# Fitting a helical minibinder to a Sulfurospirillum cofactor biosynthesis protein

The starting design is a 64-residue minibinder that lays its first helix across the target, with support from its second. The target is a dinitrogenase iron-molybdenum cofactor biosynthesis domain-containing protein from Sulfurospirillum, possibly just one domain of it.

Target sequence: MIAVPVKTEKGDVIAPLFGKANYFSLIDAQGHIATRECSVQGGMNVVPWLQNLGVKTVLLNHVGEKPFHALLGAGIDIYYVGKERIMLKEALDQLHKGTLEKVTVMNYMKLLGDDGDHHDSGGCGCGH

Starting binder: NKKKLIKKIIRILEIILDKALTAVFRFEYENNTKDPKIRAIIESIKSFLYRFKRFVIKLKKKNQ

Predicted structure:
Amino acid sequence: MIAVPVKTEKGDVIAPLFGKANYFSLIDAQGHIATRECSVQGGMNVVPWLQNLGVKTVLLNHVGEKPFHALLGAGIDIYYVGKERIMLKEALDQLHKGTLEKVTVMNYMKLLGDDGDHHDSGGCGCGH
Amino acid sequence: NKKKLIKKIIRILEIILDKALTAVFRFEYENNTKDPKIRAIIESIKSFLYRFKRFVIKLKKKNQ
């Protein structure tokens, strides 16, 4: 199951902050999309909420470093959709074409960090 | 030749580092420990691996 943070209950535009998204679109193996309101607050609480729903993959614009580590620890794959505003359908298309970058510990700062690499000690990411 | 070998070694180090940190995060997530001695060990391992990560990133930049 794929989860994507979205701005509204329509599930059209990807929300920029994983831990602050009010809605998640859930995509099953058949491609059926259901948008759910997120009942928890904060990225560290969102991760177990997604895990309990059977989520194995997340597409996102940004996630804080602590929730990122929790996603990895929960065995959830993470794909980066870019800094630009993007529609859910386009992000899913890019995932299926294999053009999205998978986020790992080695590229997290390059993809999701703001600029520098002089401070990569796993401090509080923006989580927001 | 030598440049190709160095790049291959860097890739291997990146893979090892990624797997090691992910394993630490998985252990931390699954065990949810509050024991301060265990917490200190986890943080010590993370600190070492983050220093190693910075070293690998520097090495990669020098050999681009």

At one end of the interface, binder Glu14, Leu17, Asp18, Leu21 and Lys53 gather around target Val105 and Met106. In the middle, binder Phe25 rests against target His69 and Leu72. At the far end, binder Tyr29 lies over target Ala70, Gly73 and Ala74 and hydrogen-bonds to Gln51.

All structures and binding effects here come from computation and would take experiments to confirm. Each variant is built from, and compared with, the best design so far, called the incumbent.

## Around target Val105 and Met106

The first mutation, D18E, lengthens binder Asp18, which hydrogen-bonds to the backbone of target Val105. The result is a predicted gain, and the variant becomes the incumbent. Glu18 keeps that bond, adds one to the backbone of target Met106, and nestles against Thr104 and Val105. The target passes from loop into helix here, a setting that often leaves backbone NH groups unpaired. The extra methylene probably lets the carboxylate reach them better.

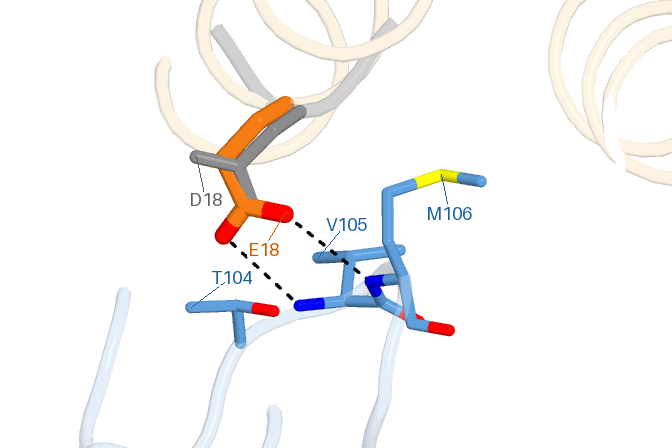
D18E beside target Thr104, Val105 and Met106, with the old side chain in gray, the new one in orange and target residues in blue. Each close-up shows one of several predicted models, with close polar atoms joined by dashes; only those that persist from model to model count as bonds in the text.

E18Q puts an amide in place of the carboxylate that bonds to the backbone of target Val105 and Met106. This variant is predicted to bind more weakly, so Glu18 stays. Gln18 retains the Val105 bond but not the Met106 bond. Binder Lys53 also stops pressing against Val105, while binder Tyr50 gains a hydrogen bond to target His69. Since glutamine has about the same reach as glutamate, the charge or the paired acceptor oxygens seem to matter too.

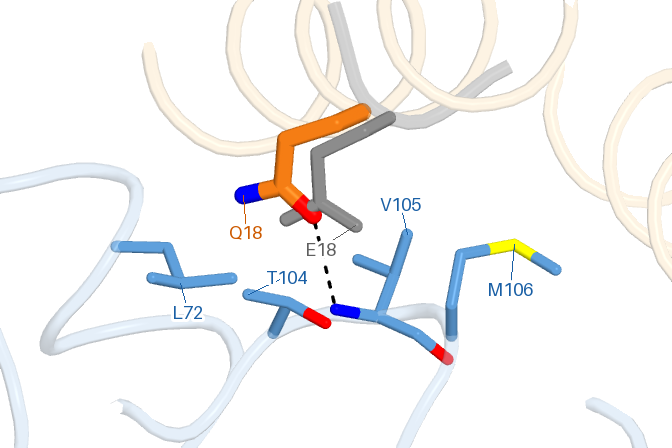
E18Q with target Leu72, Thr104, Val105 and Met106.

On the second helix, Y50F+I57L changes binder Tyr50, which grazes target His69, and Ile57, which just reaches target Met106. Tighter binding is predicted, and both mutations carry forward. Phe50 still only brushes His69, but Leu57 now sits firmly against Met106. Leucine branches farther from the backbone than isoleucine, which may bring its bulk closer to the methionine, although neither mutation is tested alone.

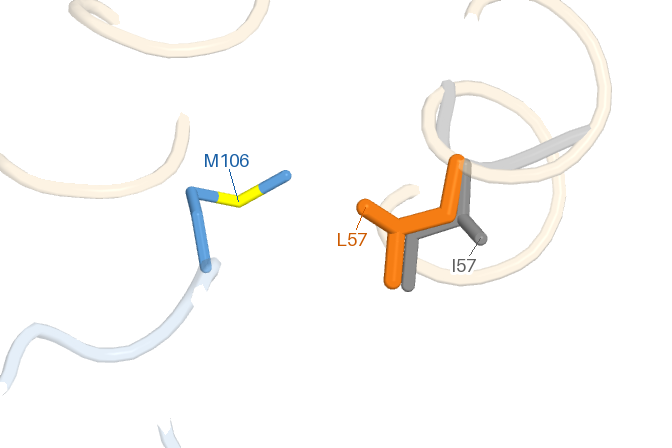
I57L next to target Met106.

L21F+T22I+F55K alters binder Leu21, which contacts target Val105, Thr22, which skims target Leu72, and Phe55, which has no lasting target contact. Together they give a predicted gain and a new incumbent. Phe21 and Ile22 keep much the same contacts, and Lys55 stays off the target, so the contacts do not explain the result. Fuller hydrophobic coverage and a more polar outer surface are plausible contributors, but no single mutation can take the credit.

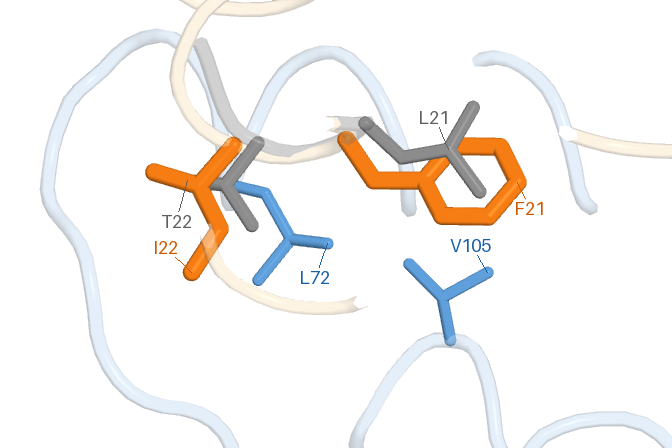
L21F and T22I near target Leu72 and Val105.

## The central patch and its surroundings

N31F places an aromatic ring at binder Asn31, a first-helix residue with no consistent partner on the target. Predicted binding is essentially unchanged, and the incumbent stands. Phe31 finds no partner either, so its added hydrophobic surface presumably contributes nothing to the interface.

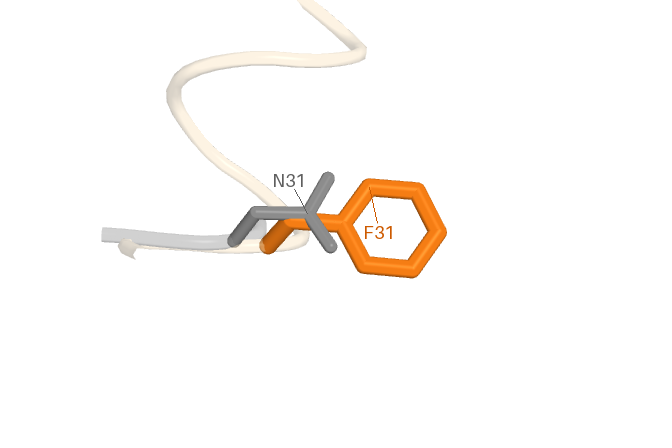
N31F, with no target residue close enough to be drawn.

F21W+F25V enlarges binder Phe21, on target Val105, and shrinks binder Phe25, on target His69 and Leu72. The predicted loss is large. Trp21 keeps Val105 and both touches and hydrogen-bonds to His69, while Val25 retains its neighbors. Binder Arg26 and Val56 even pick up target Gly73 and Met106, respectively, but binder Glu18 loses its bond to the Met106 backbone. Redistributing the bulk may seat the helix less well, in a way the added contacts cannot repay.

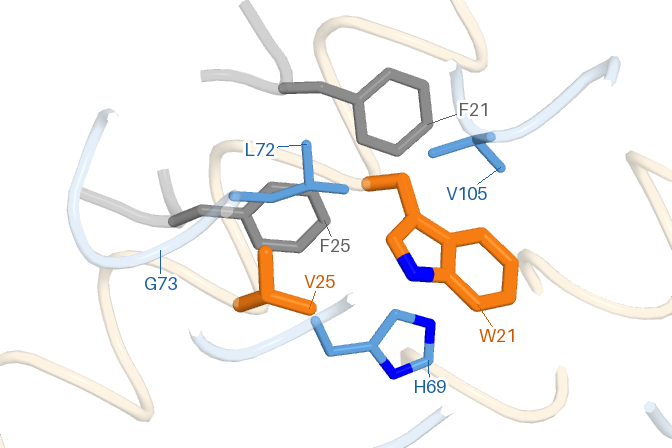
F21W and F25V among target His69, Leu72, Gly73 and Val105.

I42V trims binder Ile42, a second-helix residue that does not steadily touch the target. The prediction hardly moves, and the mutation is not kept. Val42 is likewise out of contact, and the binder appears to tolerate this small change.

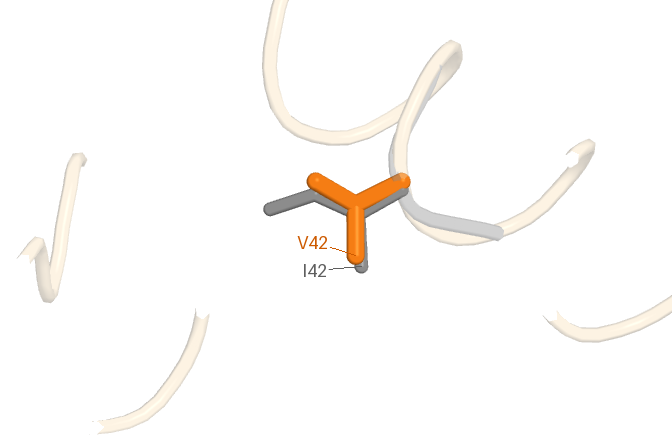
I42V, with no target residue near enough to appear.

## Along the binding face of the first helix

E18R reverses the charge of binder Glu18, which lies against target Thr104 and bonds to the backbone of Val105 and Met106. Binding is predicted to be much weaker. The binder can no longer be placed reliably, so there are no new contacts to interpret. Arginine's side chain donates hydrogen bonds, which probably makes it a poor match for backbone NH groups that need an acceptor.

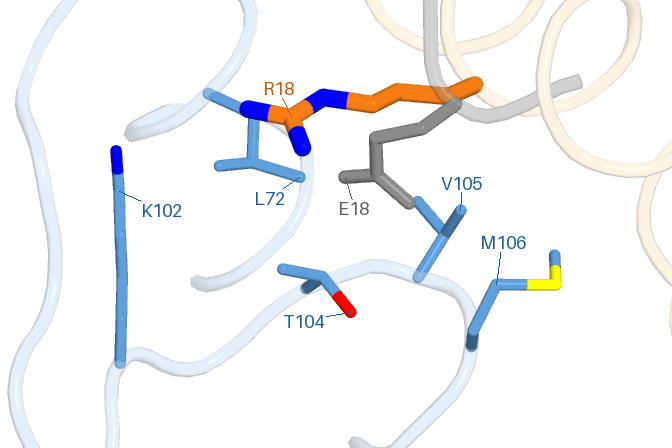
E18R with target Leu72, Lys102, Thr104, Val105 and Met106.

In E14Q+I22V, the residues replaced are binder Glu14, which leans on target Met106, and Ile22, in glancing contact with target Leu72. A large predicted loss follows, and the binder shifts on the target. Val22 settles against Leu72 and binder Arg26 against target Gly73, but Gln14 has no stable contact and binder Leu17 leaves Met106. Uncovering the methionine may be the cost, though either mutation could be responsible.

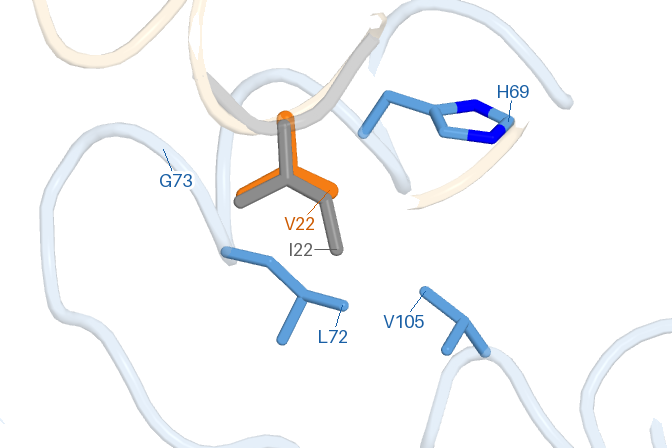
I22V near target His69, Leu72, Gly73 and Val105, with the old binder superimposed on the new pose.

E18Q+F25Q+F50R changes binder Glu18 at the target's Val105 and Met106 backbone, Phe25 on target His69 and Leu72, and Phe50, which in this incumbent also rests on His69. The variant is predicted to bind far more weakly, and no dependable binding arrangement emerges. E18Q is already unfavorable alone, and replacing the rings around His69 with polar side chains likely compounds the problem.

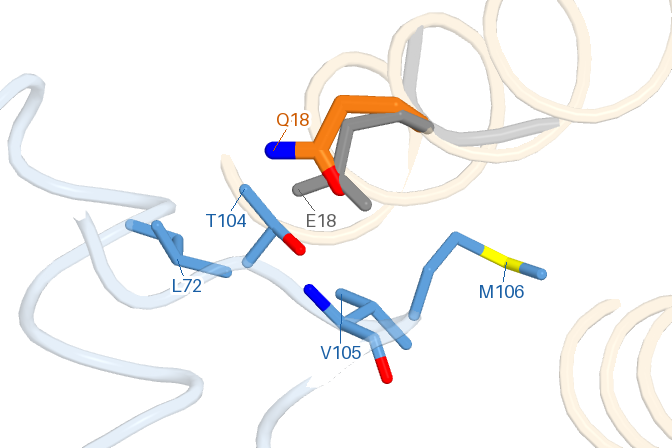
E18Q by target Leu72, Thr104, Val105 and Met106, with the variant overlaid on the earlier design's pose.

F21K+F25M+R26E replaces binder Phe21 on target Val105, Phe25 on target His69 and Leu72, and Arg26 at the fringe of target Gly73. This brings a large predicted loss and leaves the binder's position uncertain. A charged lysine is probably a poor cover for valine, and flexible methionine lacks a ring's flat face, but their effects cannot be separated from the charge reversal at position 26.

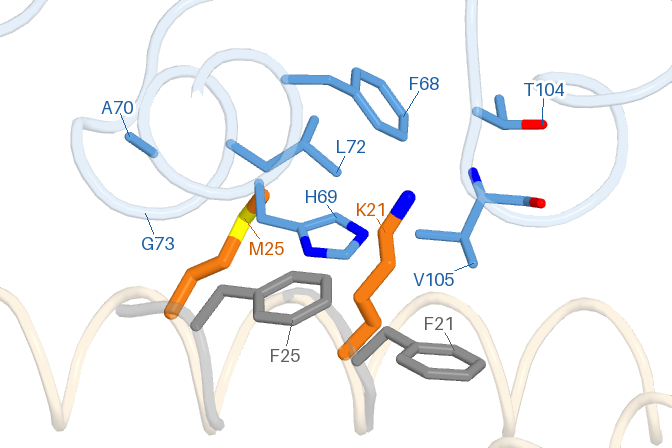
F21K and F25M overlaid on the earlier design's pose, near target residues including His69, Leu72 and Val105.

F21I changes only the binder ring that covers target Val105. On its own, it is predicted to weaken binding greatly. Ile21 still touches Val105, so the contacts offer no explanation. A smaller side chain that branches close to the backbone may fill the space less well. Considering the tryptophan variant too, the preference could be for phenylalanine's particular shape.

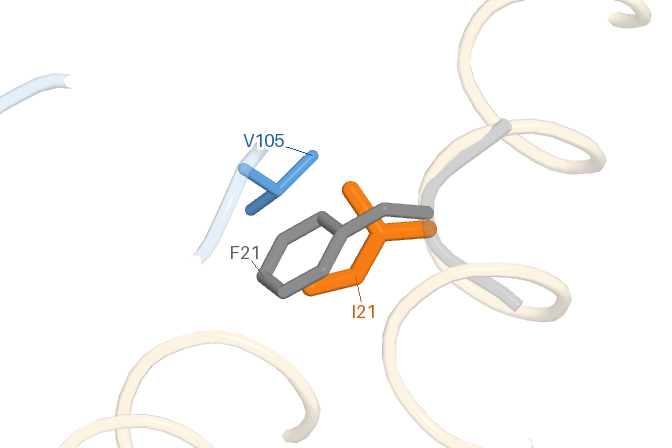
F21I against target Val105.

## The Gln51 end and the Val105 end

Y29L swaps out binder Tyr29, which in the incumbent spans target Val47, Gln51, Ala70, Gly73 and Ala74 and hydrogen-bonds to Gln51. The outcome is a large predicted loss. Leu29 reaches only Ala74. Binder Arg26 gains target Gly73, while distant binder Glu18 loses its bond to target Met106. The small alanine and glycine residues likely form a shallow surface suited to a flat ring, and leucine can neither cover it nor supply a hydroxyl for Gln51.

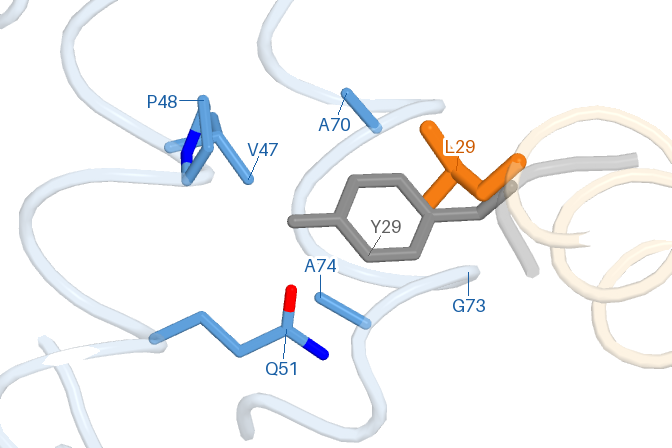
Y29L with target Val47, Pro48, Gln51, Ala70, Gly73 and Ala74.

At the opposite end, L17I+E18Q alters binder Leu17, which flanks target Met106, and Glu18, bonded to the backbone of Val105 and Met106. Predicted binding falls sharply. The binder moves, and although Ile17 still meets Met106, Gln18 hydrogen-bonds only to Val105 and binder Lys53 loses its packing there. Those losses echo E18Q alone. The steeper drop may reflect isoleucine's shape, but the incumbent has also changed since that comparison.

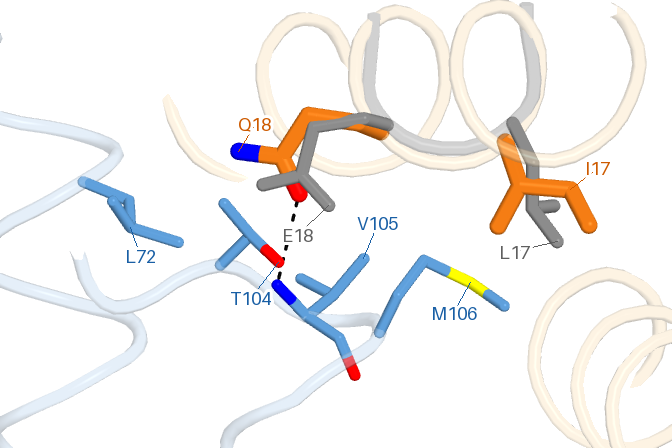
L17I and E18Q alongside target Leu72, Thr104, Val105 and Met106.

E18Y+Y29L+K53V involves both ends. Binder Glu18 and Lys53 each hydrogen-bond to the backbone of target Val105 and engage Met106, while Tyr29 covers the patch by target Gln51. Much weaker binding is predicted. Tyr18 has no persistent contact, Leu29 keeps only target Ala74, and Val53 keeps only Met106, which binder Leu17 releases. Binder Ile22, Phe25 and Arg26 gain packing with target Leu72, Val105 and Gly73, respectively, but this apparently cannot replace the hydrogen-bonded anchors.

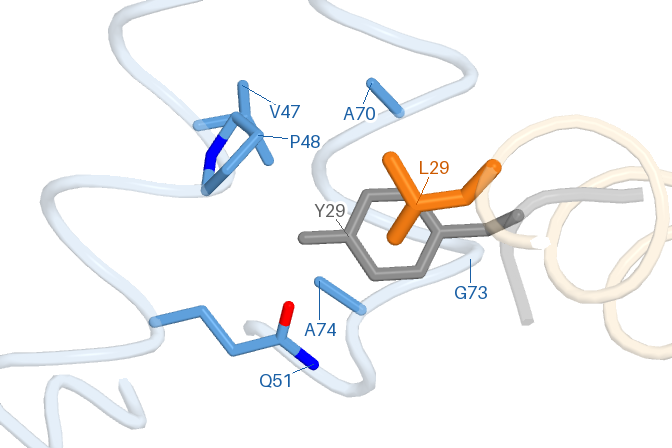
Y29L from this combination, facing target Val47, Pro48, Gln51, Ala70, Gly73 and Ala74.

## From target Thr104 across to His69

E18D+R26F shortens binder Glu18, the partner of the target's Val105 and Met106 backbone, and replaces Arg26, which lightly brushes target Gly73. The pair produces a large predicted loss. Phe26 does lie against Gly73, but Asp18 merely touches target Thor104, with no backbone hydrogen bonds. Insufficient reach would agree with the earlier D18E result, although Phe26 may contribute.

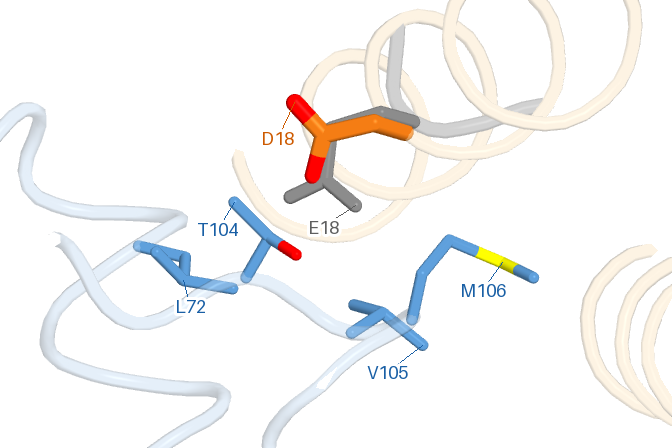
E18D near target Leu72, Thr104, Val105 and Met106.

E18I substitutes a branched hydrocarbon for the same binder glutamate, which contacts target Thr104 and Val105 besides making its backbone bonds. The variant is predicted to bind much more weakly and has no trustworthy placement. Isoleucine's side chain cannot accept hydrogen bonds, so it would probably leave the target's backbone donors unsatisfied.

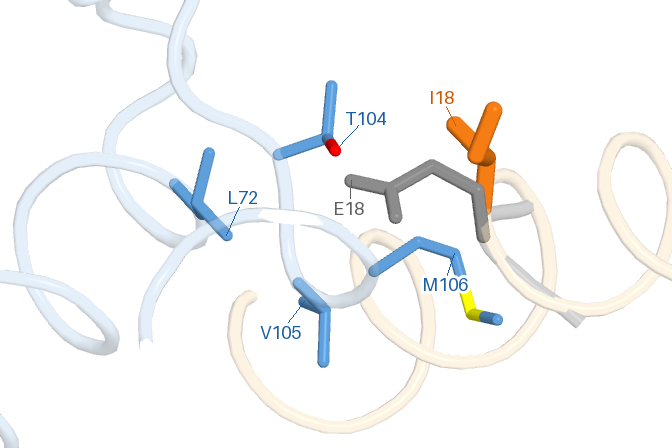
E18I superimposed on the earlier design's pose, with target Leu72, Thr104, Val105 and Met106.

F25I exchanges the binder ring on target His69 and Leu72 for an aliphatic side chain. Here the predicted loss is large, and the incumbent remains. Ile25 touches the same residues, but binder Arg26 gains target Gly73 and binder Tyr29 loses target Val47. The ring may both fit the histidine better and help position Tyr29, which is consistent with the variants carrying valine, glutamine or methionine here.

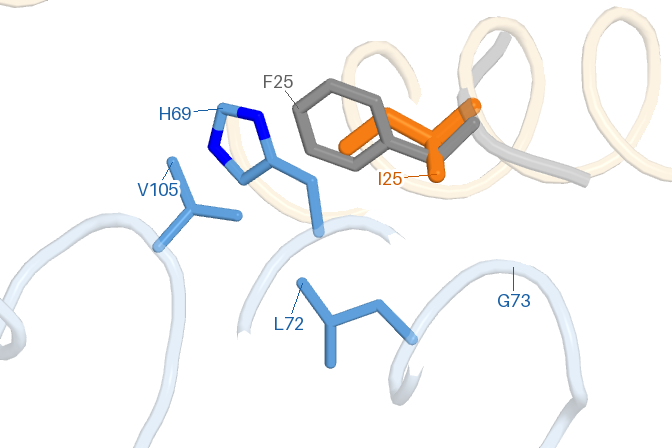
F25I beside target His69, Leu72, Gly73 and Val105.

## The whole interface

The best design carries D18E+L21F+T22I+Y50F+F55K+I57L. It is predicted to bind far more tightly than the start, with a confidently modelled interface.

Final binder: NKKKLIKKIIRILEIILEKAFIAVFRFEYENNTKDPKIRAIIESIKSFLFRFKRKVLKLKKKNQ

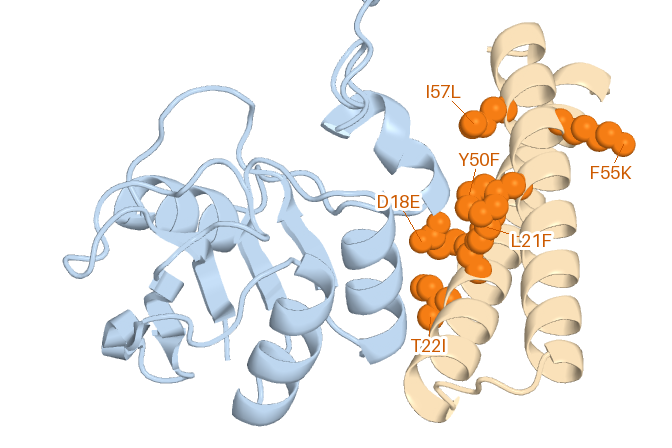
The final complex, with the target in pale blue, the binder in pale orange and side chains that differ from the start as orange spheres.

The predictions favor glutamate at binder position 18, apparently because it has both the reach and the carboxylate to engage the backbone of target Val105 and Met106. They also favor an aromatic stripe along the first helix: Phe21 on target Val105, Phe25 on target His69 and Leu72, and Tyr29 across the shallow patch by target Gln51. Single mutations support each of these choices.

The supporting positions are less certain, having changed only in combinations. In the favored model, binder Glu14, Leu17, Lys53 and Leu57 enclose target Met106, Lys53 also bonds to the Val105 backbone, and binder Phe50 meets target His69.

The computed results argue against shortening, neutralizing or reversing the charge of Glu18, and against trading the first-helix rings at 21, 25 and 29 for aliphatic or polar side chains. The mutations tried away from the interface at 31 and 42 offer little, and new contacts near target Gly73 never make up for a disturbed anchor in these variants.